Biochemist: The starting design is a 72-residue minibinder: RRRRRRRRRRLLERLGRLLPFLAVRNGIELDASREEIEAFSVDQFAAFLADSGFPPRDRESLAAAHREVLAQ

Its target is the uncharacterized 8.8 kDa protein in the frd-Gp32 intergenic region of Enterobacteria phage LZ1: MAKVDIDIVDFEYIEEIIRNRYPELSITSVQDSKFWSIQIVVEGPLEDLTRFMANEYCDGMDSEDAEFYMGLIEQ

Computed backbone of the complex, before any changes:
Amino acid sequence: MAKVDIDIVDFEYIEEIIRNRYPELSITSVQDSKFWSIQIVVEGPLEDLTRFMANEYCDGMDSEDAEFYMGLIEQ
Amino acid sequence: RRRRRRRRRRLLERLGRLLPFLAVRNGIELDASREEIEAFSVDQFAAFLADSGFPPRDRESLAAAHREVLAQ
């Protein structure tokens, strides 16, 4: 099982994506952040978490930025 | 209209993730709310980025993301 601790903006939108497209992933922590964002922890199988980060979270990022976020995944 | 609002939410989510990431990378403290960012014109956002101290490459990336939001 893997996890990632990330900032998001629209919790309802992110939760809907996970529920509908990544049912094996769970949001296990939700906290407000200083910069009008929400800090969440997402946990689940490494393969699913990798797809979520690459396809949903890093969508539109150049490769350097995407590589940084992909490195946040912890096993 | 619901489709446009959903696409706008996606683009705002992406901008809202990218802006703090680039701010941290450059050692910049953001001084704007989400509502203020949503209300900025192209010129207002460009001025905000320059006044905040973002380097030109990051300003281009952020401006492009912001323009996609405005195009909705």
């Amino acid at each position: 099982m893997a996890k990632v601790d990330i900032d998001i903006v629209d919790f309802e939108y992110i939760e809907e994506i996970i529920r509908n497209r990544y049912p094996e992933l769970s949001i296990t922590s939700v906290q407000d952040s200083k910069f009008w964002s929400i800090q969440i922890v997402v946990e689940g199988p490494l393969e699913d978490l990798t797809r979520f980060m690459a396809n949903e979270y890093c969508d539109g990022m150049d490769s350097e930025d995407a590589e940084f976020y992909m490195g946040l995944i912890e096993q | 209209r619901r489709r446009r609002r959903r696409r706008r939410r996606r683009l705002l989510e992406r901008l809202g993730r990218l802006l703090p990431f680039l701010a941290v990378r450059n050692g910049i403290e953001l001084d704007a709310s989400r509502e203020e960012i949503e209300a900025f014109s192209v010129d207002q956002f460009a001025a905000f980025l320059a006044d905040s101290g973002f380097p030109p490459r990051d300003r281009e990336s952020l401006a492009a993301a912001h323009r996609e939001v405005l195009a909705q």

How does the binder sit on it?

Structural biologist: The model cannot place it with confidence. All the structures and outcomes here are computed, with nothing measured in a lab.

Biochemist: What does Arg17→Met do in the binder's first helix?

Structural biologist: Predicted binding is weaker than for the start. Methionine keeps a long side chain but drops the positive charge. Neither design has a reliable placement, so I cannot point to a lost contact.

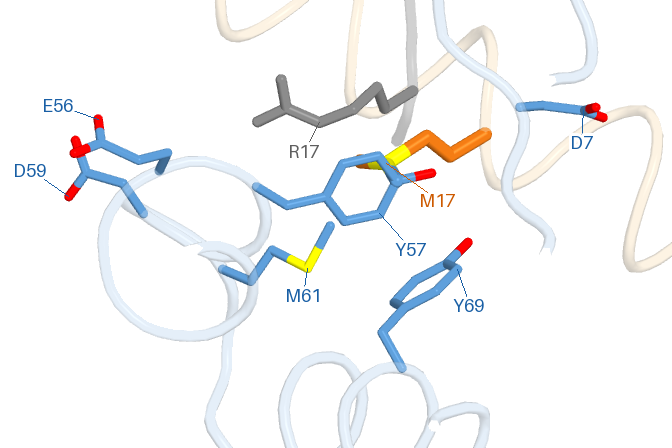
Arg17→Met, with the old side chain in gray, the new one in orange and target residues, including Glu56, Tyr57 and Asp59, in blue. Each close-up shows one of several predicted models, with close polar atoms joined by dashes; a bond that most other predictions lack is treated as absent in the text.

Biochemist: And Leu30→Trp, in a binder loop?

Structural biologist: It is about as likely to bind as the start, by the model. The larger aromatic side chain leaves the docking uncertain, and leucine stays.

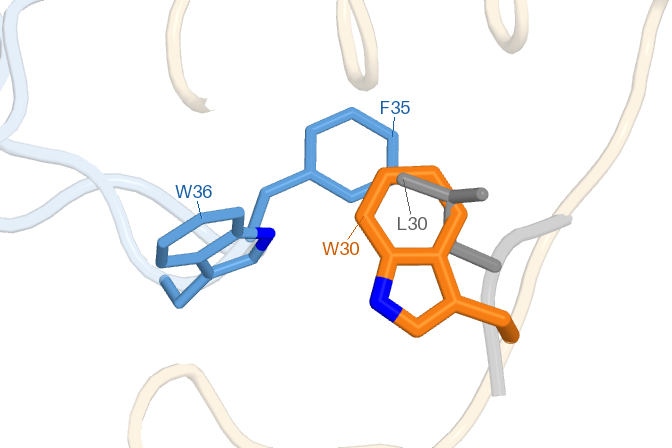
Leu30→Trp with target Phe35 and Trp36.

Biochemist: What about Glu13→Ile in the first helix?

Structural biologist: Predicted affinity is lower. An acid gives way to a branched hydrophobic residue, but there is no trustworthy interface to explain the drop.

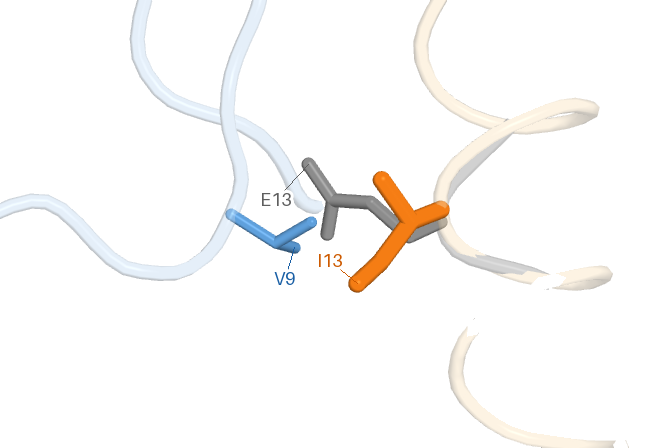
Glu13→Ile with target Val9, the old binder overlaid on the new pose.

Biochemist: Suppose Arg17→Tyr is paired with Arg57→Asn in the binder's fourth helix?

Structural biologist: That mutant is predicted to bind worse than the start. It sheds two positive charges and still has no settled position, and I cannot separate the mutations' effects.

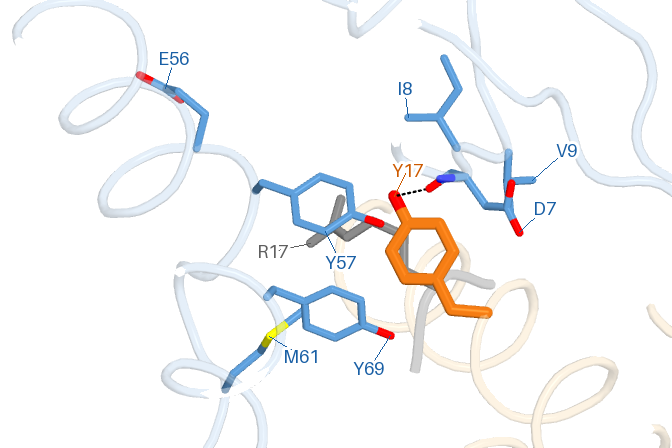
Arg17→Tyr with target residues including Ile8, Glu56 and Tyr57.

Biochemist: How about Glu13→Lys with the loop mutation Ala32→Phe?

Structural biologist: The pair is predicted to destabilize the complex. One reverses a charge and the other adds an aromatic ring, but their partners on the target remain unclear.

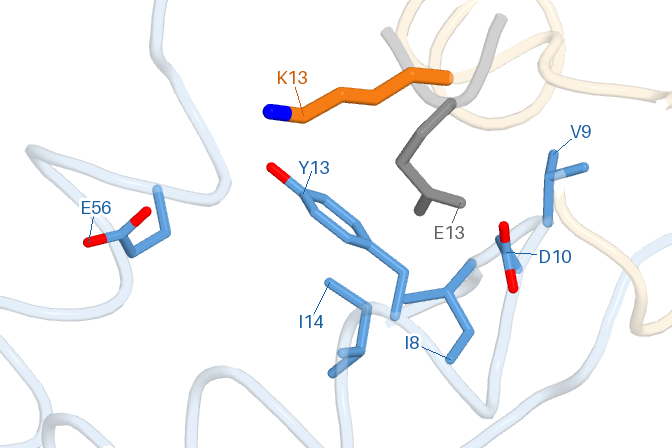
Glu13→Lys with target residues including Val9, Asp10 and Tyr13.

Biochemist: And Leu30→Lys with Arg57→His?

Structural biologist: This mutant is less likely to bind than the start, by the model. The loop gains a charge and the fourth helix largely loses one, with the placement too doubtful to show which matters.

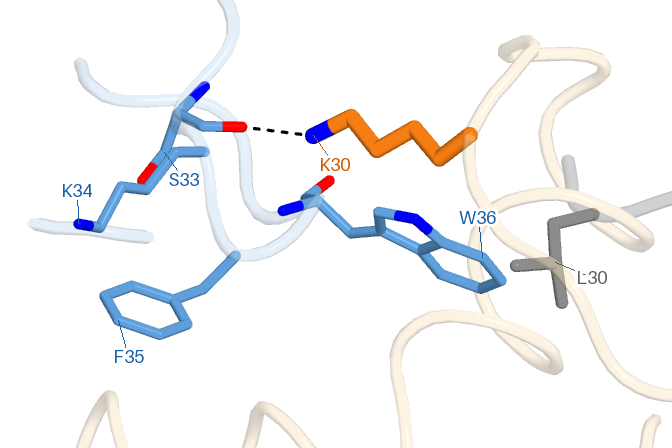
Leu30→Lys with target Lys34, Phe35 and Trp36, the old binder overlaid on the new pose.

Biochemist: What does Glu13→Lys do alone?

Structural biologist: It weakens predicted binding. There are no dependable contacts to read, but since isoleucine and lysine both fall short, I infer that glutamate is useful here. The start remains the best design so far.

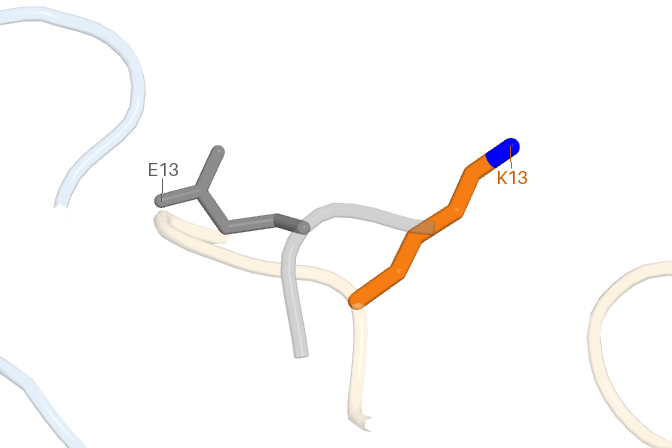
Glu13→Lys, the old binder overlaid on the new pose, with no target residue near enough to draw.

Biochemist: What happens with Gly16→Leu and Phe21→Met, both in the first helix?

Structural biologist: Predicted binding is far stronger, and this becomes the best design so far. The binder now has a defined position. Its Leu16 rests against target Val9 and Trp36 and makes a backbone hydrogen bond to that tryptophan, while its Met21 lies against target Tyr57 and Tyr69.

Leucine offers a hydrophobic surface that glycine lacks and favors a helix more, and flexible methionine may fit the tyrosines more easily than a rigid ring. Either could contribute, but the mutations arrive together, so neither gets sole credit.

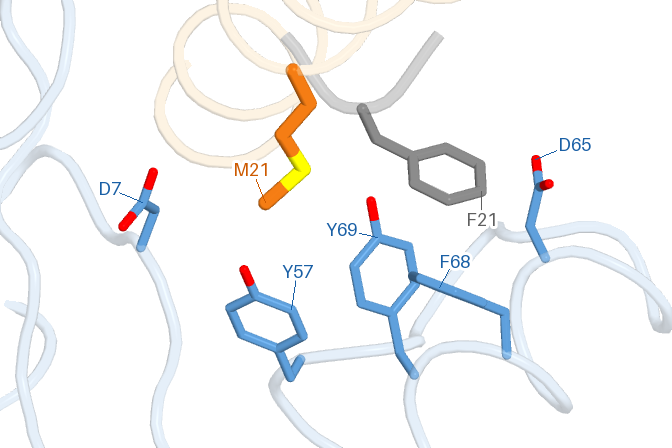
Phe21→Met with target residues including Tyr57, Phe68 and Tyr69.

Biochemist: Building on that, what about Pro20→Ala and Met21→His?

Structural biologist: Predicted affinity is about the same, so neither is kept. Binder Pro20 touches target Phe35 and Trp36, whereas alanine reaches only Trp36. His21 keeps contact with target Tyr69 and hydrogen-bonds to it, but loses Tyr57.

Elsewhere, binder Arg9 gains a salt bridge to target Glu12, binder Arg10 is no longer close to the like charge of target Arg21, and binder Leu16 loses its backbone hydrogen bond. The gains and losses may cancel.

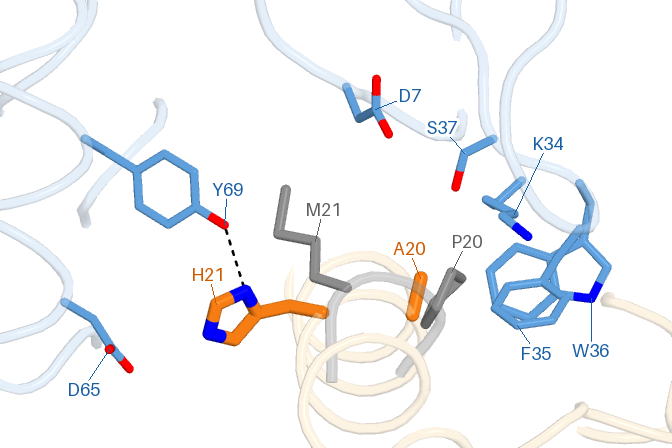
Pro20→Ala and Met21→His with target residues including Phe35, Trp36 and Tyr69.

Biochemist: What does Arg6→Glu do, early in the first helix?

Structural biologist: Predicted binding hardly moves, and arginine stays. It only grazes target Tyr13 and Glu16, and glutamate finds no lasting partner. Binder Arg9 picks up a salt bridge to target Glu16, without evident benefit.

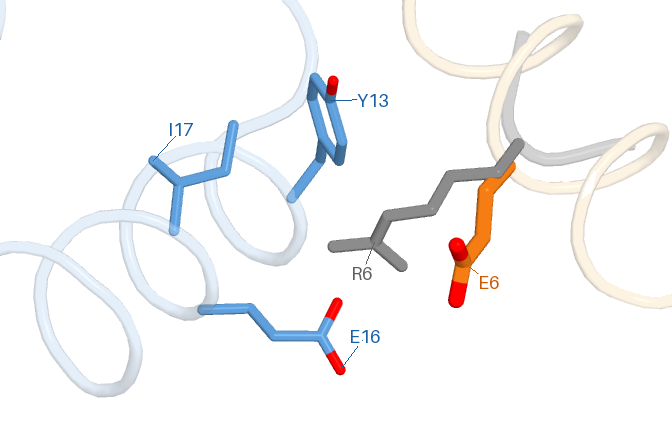
Arg6→Glu with target Tyr13, Glu16 and Ile17.

Biochemist: And Met21→Gln?

Structural biologist: This mutant is predicted to bind slightly better and becomes the best design so far. Where methionine leans on target Tyr57 and Tyr69, glutamine hydrogen-bonds to both. It has a similar reach but ends in an amide, which suits tyrosine hydroxyls. Engaging both tyrosines may be the advantage, since histidine bonds only to Tyr69, though that mutant also carries another mutation.

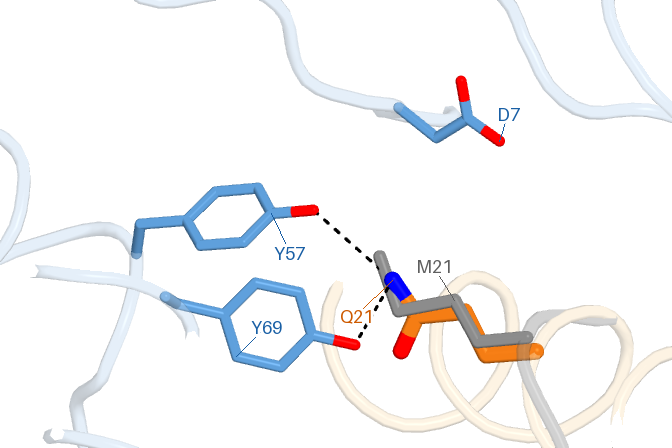
Met21→Gln with target Asp7, Tyr57 and Tyr69.

Biochemist: How does Ala39→Gly fare in the second helix?

Structural biologist: Predicted affinity is essentially unchanged, so alanine stays. Neither residue makes a lasting contact with the target. A salt bridge appears between binder Arg57 and target Glu64, but brings no clear gain.

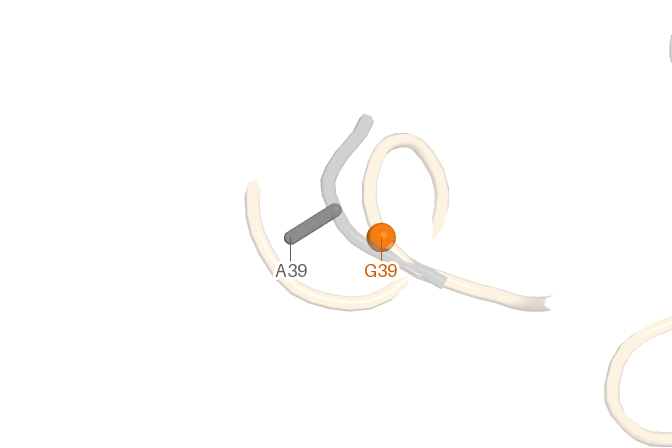
Ala39→Gly, with no target residue near enough to draw.

Biochemist: What about Arg6→Leu?

Structural biologist: By the model, it is about as likely to bind, and it is not kept. Arginine has no steady partner in this design, while leucine settles against target Tyr13. Binder Glu29 also pairs with target Lys34, and binder Ile37 meets target Trp36. Extra contacts evidently need not improve a prediction.

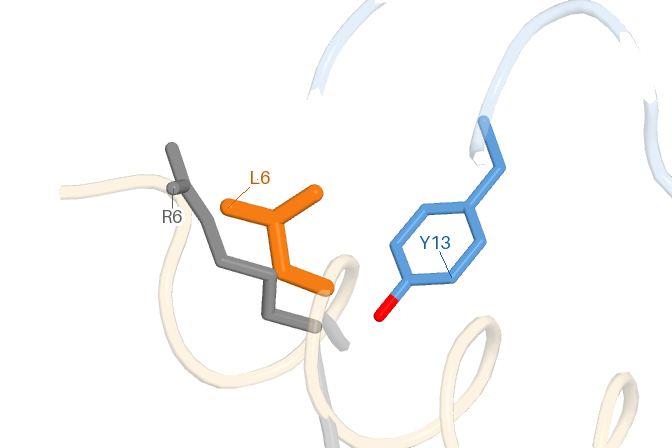
Arg6→Leu with target Tyr13.

Biochemist: And Arg14→Asn, in the first helix?

Structural biologist: Predicted binding is far weaker, so arginine stays. The residue's own contacts hardly explain this: arginine only brushes target Asp59 and Gly60, and asparagine still brushes Asp59.

Its neighbors change more. Binder Arg10 loses its salt bridge to target Asp59, though it gains hydrogen bonds elsewhere. Binder Glu13 comes off target Tyr13 and Ile14, and binder Arg6 ends up near the like charge of target Arg21. Asparagine is uncharged and a poor helix former, so I suspect it both reduces attraction to this acidic patch and unsettles the helix.

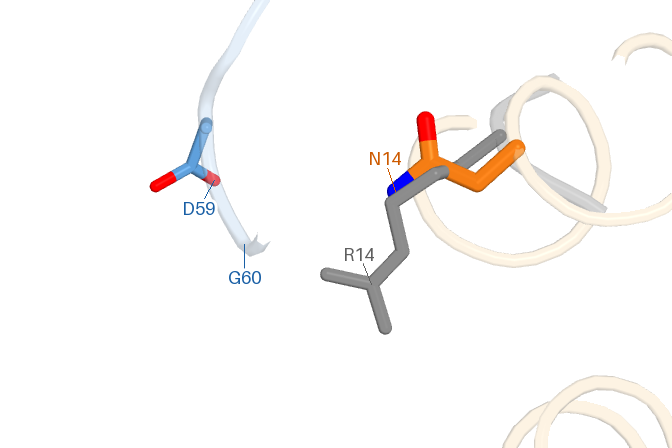
Arg14→Asn with target Asp59 and Gly60.

Biochemist: What does Pro20→Val do?

Structural biologist: It is predicted to stabilize the complex slightly, making this the best design so far. Valine touches target Phe35 and Trp36, just as proline does. Binder Leu16 loses its backbone hydrogen bond to target Trp36, while binder Ala32 gains one. In the binder's second helix, Arg34 now meets target Val9 and Ile37 meets target Trp36.

Removing proline may let the binder settle differently, but the alanine mutant removes it too, without a gain. Valine's ability to reach both rings could be the difference, although the histidine accompanying that alanine clouds the comparison.

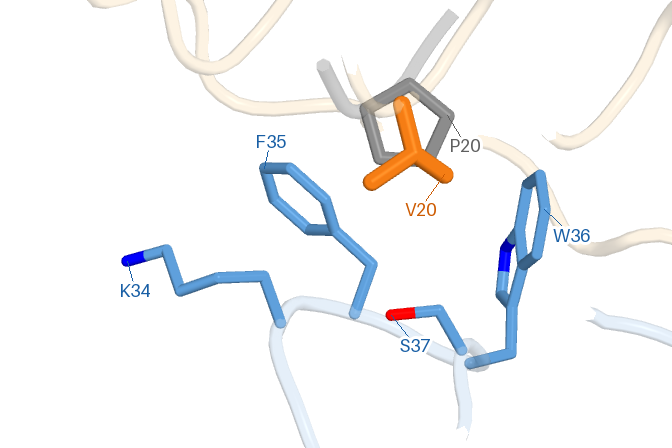
Pro20→Val with target Lys34, Phe35, Trp36 and Ser37.

Biochemist: How about Ile37→Val in the second helix?

Structural biologist: There is little change in predicted binding, and isoleucine stays. It rests on target Trp36, which the shorter valine only skims. Binder Gln21 also loses its hydrogen bond to target Tyr57 and its packing against Tyr69. Binder Arg34 may compensate, with a hydrogen bond to the backbone of target Val9 and a salt bridge to target Asp10.

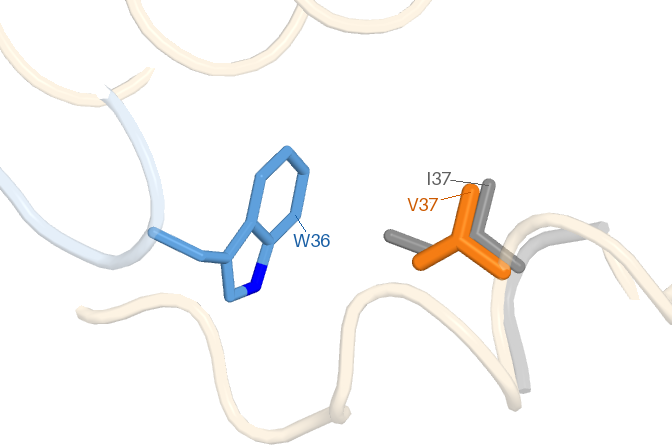
Ile37→Val with target Trp36.

Biochemist: What does Arg6→Leu do now that the binder has Val20?

Structural biologist: Predicted affinity stays about level, so it is not carried forward. Here arginine forms a salt bridge with target Glu16, while leucine scarcely reaches target Tyr13. Binder Arg9 takes over that bridge, which may explain the tolerance. Binder Glu13 also trades target Ile14 for Ile8, and binder Gln21 loses some contact with the target's tyrosines.

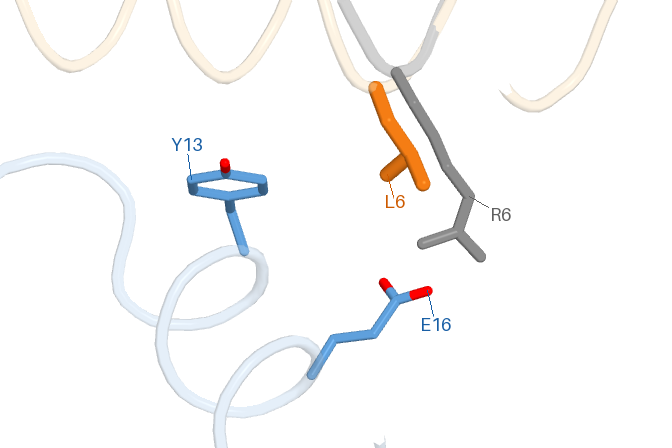
Arg6→Leu with target Tyr13 and Glu16.

Biochemist: And Leu15→Ala, in the first helix?

Structural biologist: That mutant is predicted to bind worse, so leucine stays. Neither side chain steadily touches the target, so the contacts offer no explanation. Leucine may support the binder's own fold, but that is an inference.

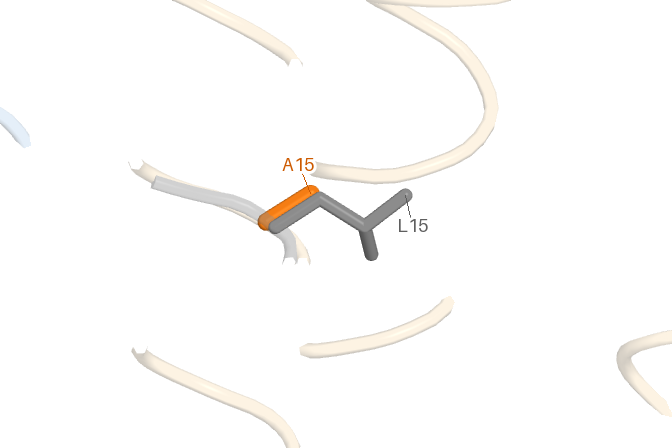
Leu15→Ala, with no target residue near enough to draw.

Biochemist: Which design is best overall?

Structural biologist: The one carrying Gly16→Leu, Pro20→Val and Phe21→Gln, the last reached by way of methionine. It is predicted to bind far better than the start, with a confidently modelled interface. Its sequence is: RRRRRRRRRRLLERLLRLLVQLAVRNGIELDASREEIEAFSVDQFAAFLADSGFPPRDRESLAAAHREVLAQ

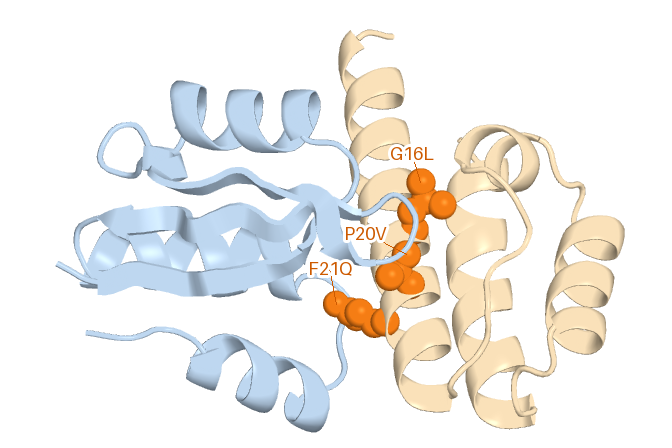
The final complex, with the target in pale blue, the binder in pale orange and side chains that differ from the start as orange spheres.

Biochemist: So what does this target want from a binder?

Structural biologist: The predictions favor hydrophobic side chains around target Val9, Phe35 and especially Trp36. Binder Leu16, Leu19 and Val20 supply them from the first helix, helped by Leu30 in the loop and by packing from Arg34 and Ile37 in the second helix. At binder position 21, they slightly prefer glutamine to methionine, probably because it hydrogen-bonds to target Tyr57 and Tyr69.

They also favor keeping the charged residues along the first helix. Binder Arg9 pairs with target Asp10, and binder Arg10 with target Glu56 and Asp59, while binder Arg14 lies against target Gly60. Binder Glu13 hydrogen-bonds to the target backbone at Val9 and Asp10, and binder Arg17 lies along target Ile8 and Tyr57, bonding to the latter's backbone. Those roles may explain why replacing Glu13 or Arg17 weakens predicted binding, though those mutants have no reliable placement.

Binder positions 6 and 39 tolerate the mutations tried, as does position 37, with no predicted gain. The predictions argue against isoleucine or lysine at 13, methionine at 17, alanine at 15 and, most strongly, asparagine at 14. Those last two positions show that a residue with little or no target contact can still be worth keeping.